# Side-chain changes in a nanobody against a Pseudoalteromonas Hpt domain-containing protein

Target, an Hpt domain-containing protein from Pseudoalteromonas (possibly one domain of it): MPNSDHMPITYNNKVMLELIGEDYEKIQQFQSEFLHQANVYFRKLVETYNQEQFDIVKQHAHFLKTSAKAIGAERTAYFLATIEKYASNKDKPALKQLLLKLKIELTVLAEELNS

Starting nanobody, numbered sequentially along the chain: DVQLVESGGGLVQAGGSLRLSCAASGFTSSNALWYWGRQAPGKGREWVSGIDTATGDIAYASSVKGRFTISRDNAKNTLYLQMNNLKPEDTALYYCVKVPLPGPNGFSLTPRNMYWGQGTQVTVSS

Backbone model:
Amino acid sequence: MPNSDHMPITYNNKVMLELIGEDYEKIQQFQSEFLHQANVYFRKLVETYNQEQFDIVKQHAHFLKTSAKAIGAERTAYFLATIEKYASNKDKPALKQLLLKLKIELTVLAEELNS
Amino acid sequence: DVQLVESGGGLVQAGGSLRLSCAASGFTSSNALWYWGRQAPGKGREWVSGIDTATGDIAYASSVKGRFTISRDNAKNTLYLQMNNLKPEDTALYYCVKVPLPGPNGFSLTPRNMYWGQGTQVTVSS
């Protein structure tokens, strides 16, 4: 696990630039679509966590993590990967903490992308 | 008339302590994500600690866990950050953010629903 000295950055703008070039309108469209998807999947993560459906928590985290990586939301992807790990272990207290950290990170990401 | 006002920043020696306050007014919702962020010169923003006021759950960034304590006083509508064992790398503009939440299972990620304070400067000398 990375420590605080190795924590990924919130947003890496080079990821999308390397994938689709300097089409900033399309980059902004993908960022906006990701934020919508993240809101939907965060709800699913909390709901399935509350229902103790840990296999489904893992599936939702994996799916959103893939999308987060594609746009360069690296800290979001880090928290989702960590959620996958603790869902596999059925560690409900750790998942509760990670879901709050993810909520805060998504809020920070949204502010950074809309600035 | 939503307002967030931070205070309590200043200059402090490494190893010292400060207590930051974020006074909130004008909010109509009791459920919120309420957090401290910081921005060091030439660096991006990072969150430091947050609380979900509906559940009471608290989170800390790894860099401050064990040194910083977040709390709130509901009667005063004020969020606090007690910062102990301060390090030069804690030097930053500290700001609070309040994001009203529709419920514990969801939130809106639009900028219109995020409220910011002006920030209070914390400078830690070695």

None of these binders was made or assayed, so every structure and binding effect is a prediction.

## Step 1: Leu33Asn

As long as Leu33Asn was included, the binder was predicted to fall far short of the starting design, which served as the template. Leu33, in the binder's CDR1, had packed against Lys103 and Ile104 on a target helix. With asparagine there, no reliable pose emerged, so the new contacts could not be read. Leucine probably suited the isoleucine and the hydrocarbon stem of the lysine in both shape and nonpolar character, as a polar amide would not. The change was dropped.

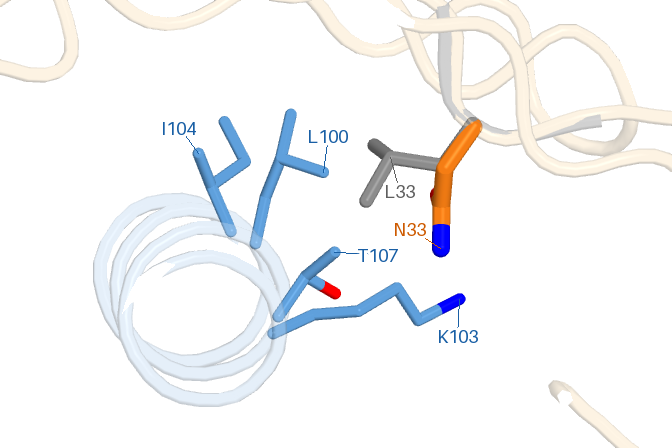
Leu33Asn laid onto the template's pose, with the old side chain in gray, the new one in orange, and target Leu100, Lys103, Ile104 and Thr107 in blue. Each close-up shows one of several predicted models, with close polar atoms joined by dashes; the text goes by what most predictions agree on, which may be fewer bonds.

## Step 2: Ala59Phe

Following Ala59Phe, the target was predicted to be bound much more weakly than by the template. The small CDR2 alanine had rested against target Leu100 and Lys101, whereas the phenylalanine lay against target Ile104. Binder Asp57 picked up Leu100, but binder Tyr35 lost target Thr107 and Val108, and binder Trp47 also lost Val108. The ring seemed too bulky for this spot, disturbing the aromatic residues that already covered the helix. Ala59 stayed.

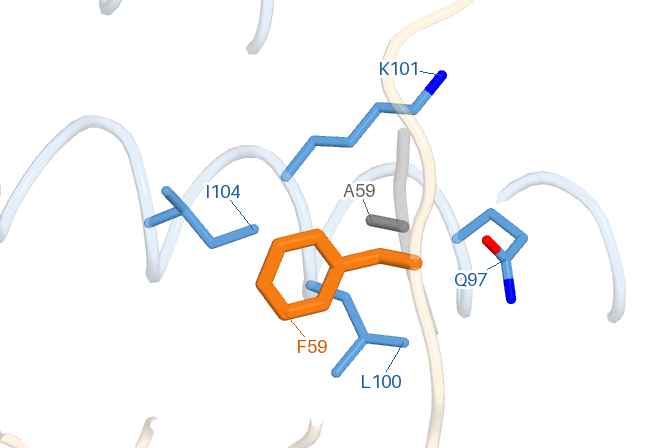
Ala59Phe with target Gln97, Leu100, Lys101 and Ile104.

## Step 3: Leu33Asp

Leu33Asp sent predicted binding steeply downward. The binder's leucine had lain against target Lys103 and Ile104, and the aspartate variant could not be placed with any certainty. A carboxylate might in principle pair with the lysine, but binder Asp52 already did so. As with asparagine, the likely cost was a lost nonpolar fit, here perhaps compounded by burying a charge. The template kept Leu33.

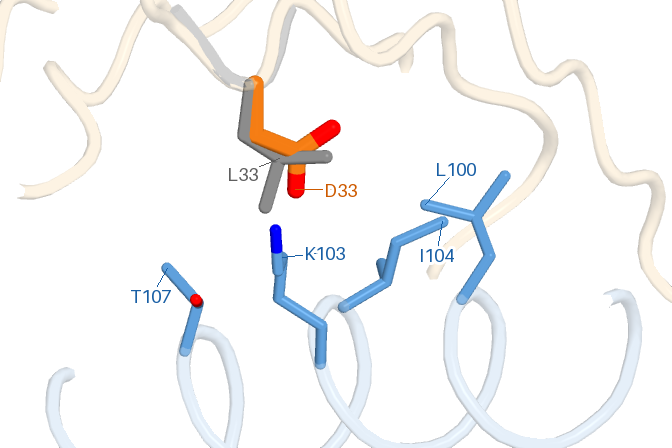
Leu33Asp laid onto the template's pose, with target Leu100, Lys103, Ile104 and Thr107.

## Step 4: Phe107Gln

With Phe107Gln, the binder was expected to bind less tightly. Phe107, in CDR3, had packed against target Phe42, Lys103 and Leu106, bridging two helical stretches. Glutamine only grazed target Asn39, and nearby binder Leu109 lost its hold on target Leu35 and Ala110. This suggested that the ring both filled a hydrophobic patch and helped seat the rest of the loop. The change was not kept.

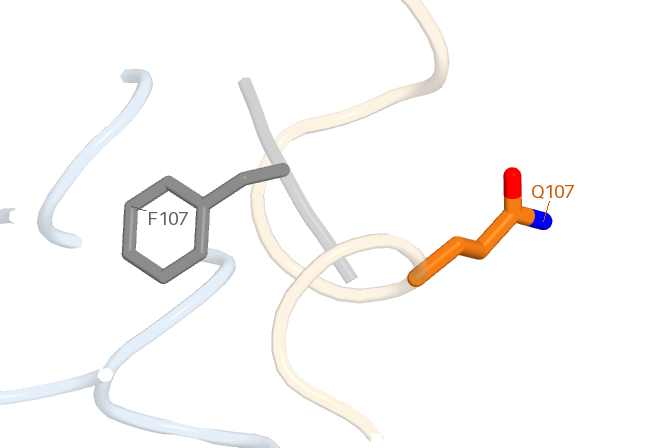
Phe107Gln with the old binder laid onto the new pose and no target residue near enough to draw.

## Step 5: Pro111Glu

As long as Pro111Glu was included, the binder was predicted to underperform the template by a wide margin. The CDR3 proline had packed against target Asn114, near the end of a helix, and the glutamate variant gave no dependable pose. That end of the target carried Glu111 and Glu112, so an added negative charge may have been unwelcome, though no modelled contact could confirm this. Pro111 remained.

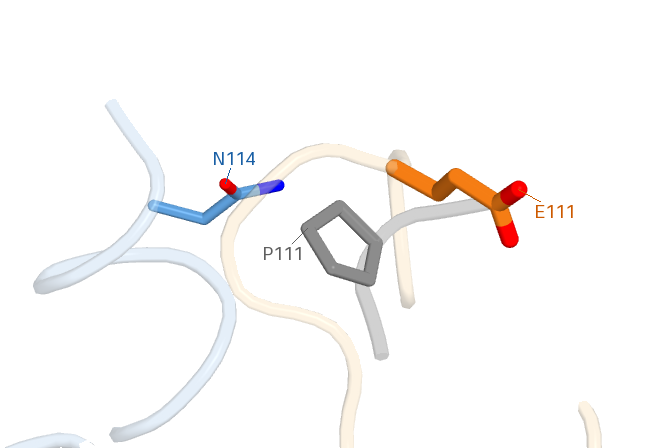
Pro111Glu with target Asn114.

## Step 6: Ser108Asp

Following Ser108Asp, the target was predicted to be bound better than by the template. The CDR3 serine had only brushed target Asn39, and the aspartate made no lasting contact with the target, so direct contacts did not explain the gain. Sitting between binder Phe107 and Leu109, it may have favored a useful loop shape or offered a charge complementary to nearby basic residues. This variant became the template.

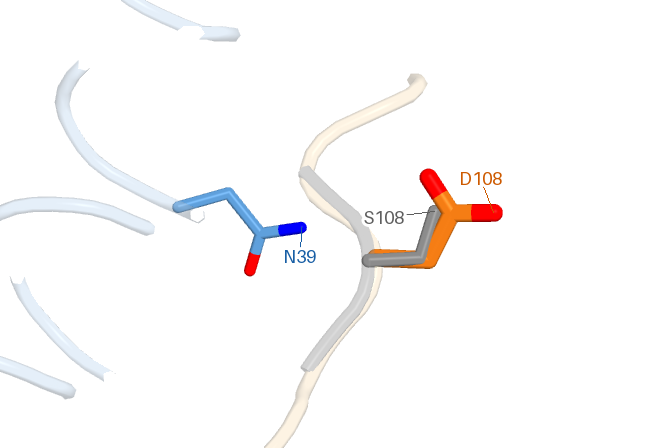
Ser108Asp with target Asn39.

## Step 7: Leu101Tyr

Leu101Tyr moved predicted binding in neither direction. The CDR3 leucine had made only glancing contact with target Lys103, and the tyrosine formed a hydrogen bond to it. Binder Leu109 gained packing on target Asn39 but lost Leu35, while binder Phe107 lost target Leu106. The new polar contact may have been offset by poorer hydrophobic packing, or may have been worth little in competition with water. The template, carrying Ser108Asp, was unchanged.

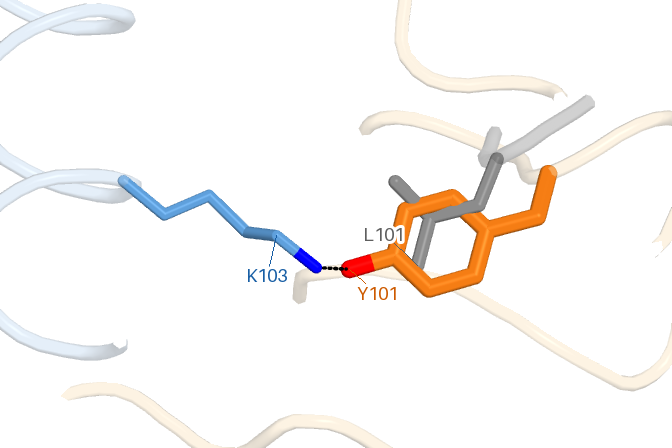
Leu101Tyr with target Lys103.

## Step 8: Asn105Asp

With Asn105Asp, the binder was expected to bind about as tightly as the template. The CDR3 asparagine had packed against target Val46, while the aspartate lightly touched both Val46 and target Arg43. No salt bridge with the arginine appeared. The position probably lay at the rim of the interface, where a charge could stay hydrated and a looser contact cost little. Asn105 was retained.

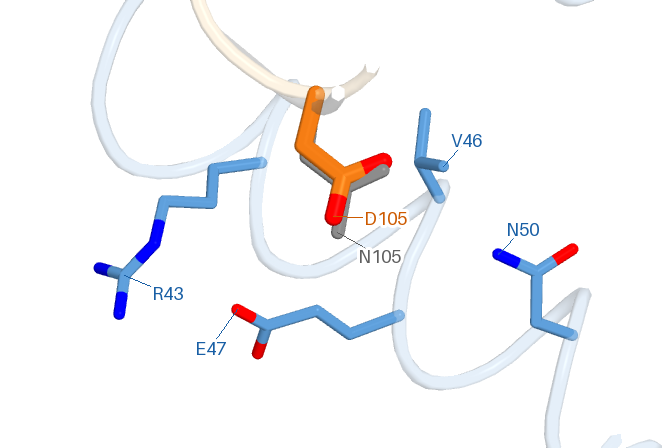
Asn105Asp with target Arg43, Val46, Glu47 and Asn50.

## Step 9: Arg112Leu

As long as Arg112Leu was included, the binder was predicted to trail far behind the template. The CDR3 arginine had made no persistent contact with the target, yet the leucine variant yielded no trustworthy pose. The contacts offered no explanation. The arginine may have supported the loop's conformation or contributed a longer-range attraction to the acidic end of the target helix. It stayed in place.

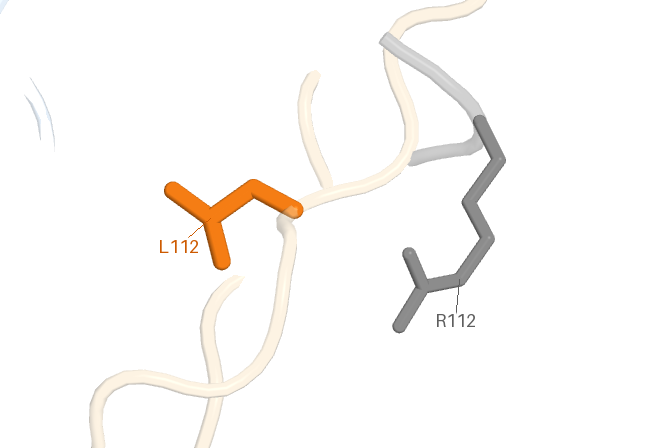
Arg112Leu laid onto the template's pose, with no target residue near enough to draw.

## Step 10: Phe107Arg

Following Phe107Arg, the target was predicted to be bound far worse than by the template. In this template, binder Phe107 packed against target Phe42, Lys103 and Leu106 and made a backbone hydrogen bond to target Asn39. Arginine kept only faint contact with target Asn39 and Arg43. Binder Leu109 gained Asn39 but again lost target Leu35 and Ala110. Beyond the missing ring, a positive charge near the target's Arg43 and Lys103 may have made this change costlier than glutamine. It was discarded.

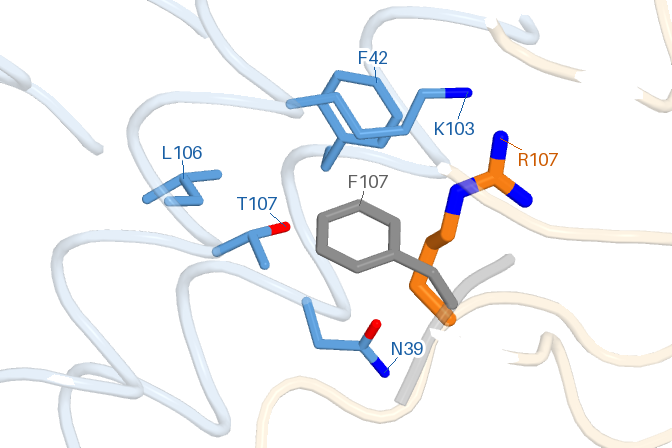
Phe107Arg with target Asn39, Phe42, Lys103, Leu106 and Thr107.

## Step 11: Phe107Glu

Phe107Glu turned predicted binding downward. The ring's packing on target Phe42, Lys103 and Leu106 disappeared, along with the backbone hydrogen bond to target Asn39, and the glutamate merely skimmed Asn39 and Arg43. Binder Leu109 once more came away from target Leu35 and Ala110. Neutral, positive and negative polar side chains had now all lost the same packing, which pointed to a need for hydrophobic surface here. Phe107 was kept.

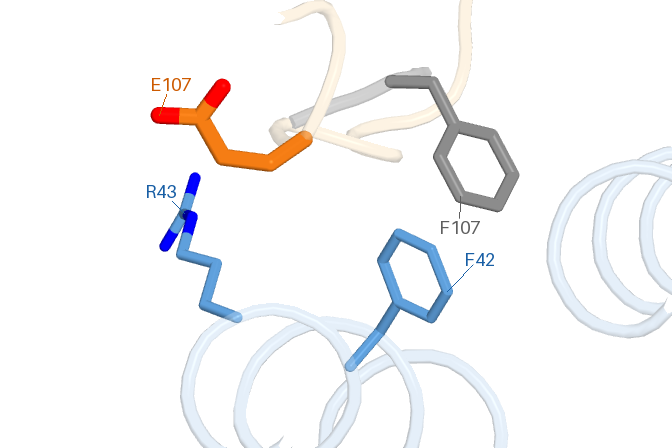
Phe107Glu with the old binder laid onto the new pose, showing target Phe42 and Arg43.

## Step 12: Ser29Phe

With Ser29Phe, the binder was expected to bind more tightly. Neither serine nor phenylalanine at this CDR1 position made steady contact with the target. The new contacts appeared in the binder's framework, where Arg45 gained a backbone hydrogen bond with Thr10 in a target loop and Tyr95 packed against target Glu111. Any benefit was presumably indirect. Nanobodies often have a hydrophobic residue here that tucks into the fold, so the ring may have steadied CDR1. The change joined Ser108Asp in the template.

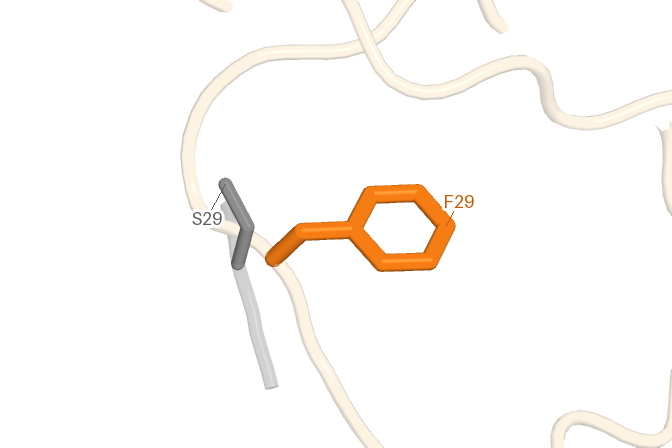
Ser29Phe, with no target residue near enough to draw.

## Step 13: Pro111Asn

As long as Pro111Asn was included, the binder was predicted to track the template closely. The proline's packing on target Asn114 was lost, and the asparagine found no stable partner on the target. Binder Leu109 gained a backbone hydrogen bond to target Asn39, while binder Arg45, Trp47 and Tyr95 lost contacts with target Thr10, Glu105 and Glu111, respectively.

The proline thus appeared dispensable, implying that the trouble in step 5 came from glutamate's charge or length. The contacts gained in step 12 also vanished at no evident cost, so they probably did not account for that improvement. The template kept Pro111.

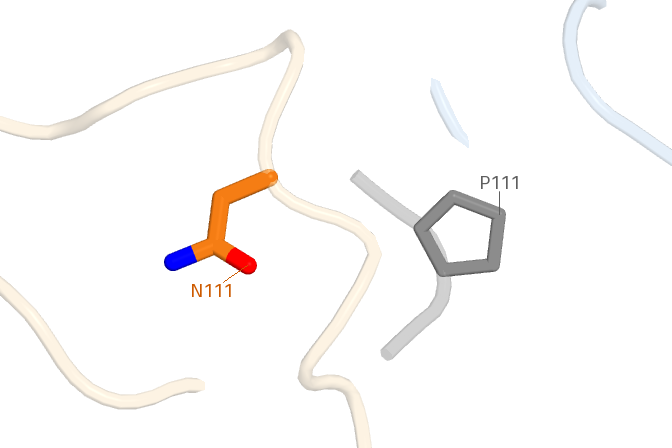
Pro111Asn with the old binder laid onto the new pose and no target residue near enough to draw.

## Step 14: Leu33Trp

Following Leu33Trp, the target was predicted to be bound much less well than by the template. Where the binder's leucine had fitted against target Lys103 and Ile104, tryptophan left the complex without a credible pose. Hydrophobicity alone was apparently not enough. Taken with the asparagine and aspartate variants, the result suggested a snug site that needed a nonpolar side chain of about leucine's size. The change was set aside.

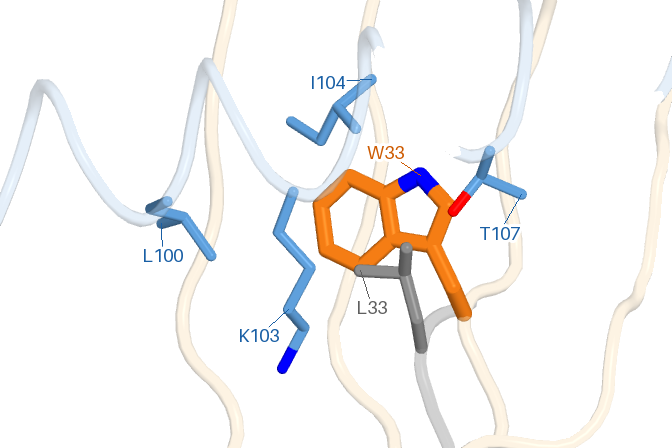
Leu33Trp with target Leu100, Lys103, Ile104 and Thr107.

## Step 15: Asn105Thr

Asn105Thr left predicted binding essentially level. In this template, the binder's asparagine packed against target Arg43 and Val46, and threonine did the same. Elsewhere, binder Arg45 gained a hydrogen bond to target Ser115 without a discernible benefit. Like the aspartate result, this fitted a rim position that accepted various small polar side chains. The change was not carried forward.

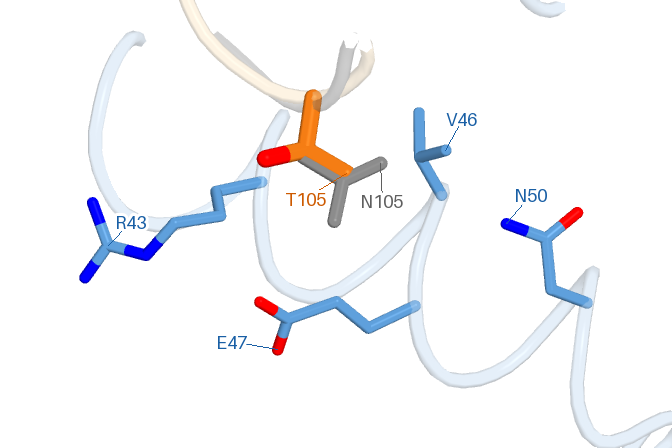
Asn105Thr with target Arg43, Val46, Glu47 and Asn50.

## Step 16: Tyr35His

With Tyr35His, the binder was expected to bind less tightly. The CDR1 tyrosine had stretched across target Ile104, Thr107 and Val108 and formed a hydrogen bond to target Glu111. Histidine retained only Ile104. Binder Ala59 gained packing on target Lys101, but binder Arg45 and Tyr95 both lost their packing on target Glu111. The smaller, more polar ring was probably too short to cover the helix and reach the glutamate. Tyr35 stayed.

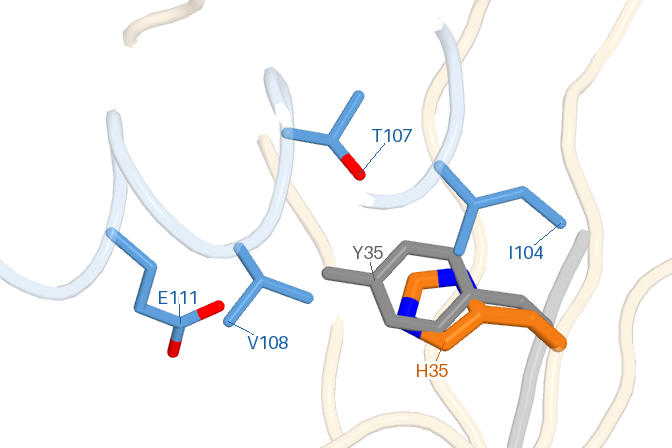
Tyr35His with target Ile104, Thr107, Val108 and Glu111.

## The final design

The best design was the template from step 12, Ser29Phe + Ser108Asp. It was predicted to bind better than the starting nanobody, with a confidently modelled interface.

Final sequence: DVQLVESGGGLVQAGGSLRLSCAASGFTFSNALWYWGRQAPGKGREWVSGIDTATGDIAYASSVKGRFTISRDNAKNTLYLQMNNLKPEDTALYYCVKVPLPGPNGFDLTPRNMYWGQGTQVTVSS

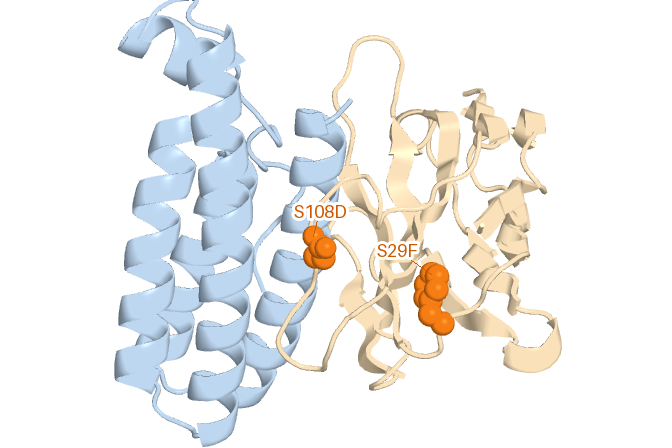
The whole final complex, with the target in pale blue, the binder in pale orange, and the side chains of Ser29Phe + Ser108Asp as orange spheres.

## What the predictions favored against this target

The predictions favored close nonpolar packing along the target helix from Leu100 to Ala110. On the binder, that meant a medium aliphatic side chain at 33, a small one at 59, a tyrosine at 35 long enough to reach target Glu111, and a hydrophobic ring at 107 against target Phe42 and Leu106. Binder Trp47 and Leu109 extended this packing, and salt bridges joined binder Asp57 to target Lys96, Asp52 to Lys103, and Arg45 to Glu111 and Glu112, although none of these binder residues was varied.

The changes to avoid on the binder were polar residues at 33 or 107, bulky rings at 33 or 59, histidine at 35, glutamate at 111 and leucine in place of Arg112. Tyrosine at 101, aspartate or threonine at 105 and asparagine at 111 were tolerated without gain. Both predicted improvements, Phe29 and Asp108, came from residues with no steady target contact, so the predictions favored preserving the packed core and tuning the loop positions around it.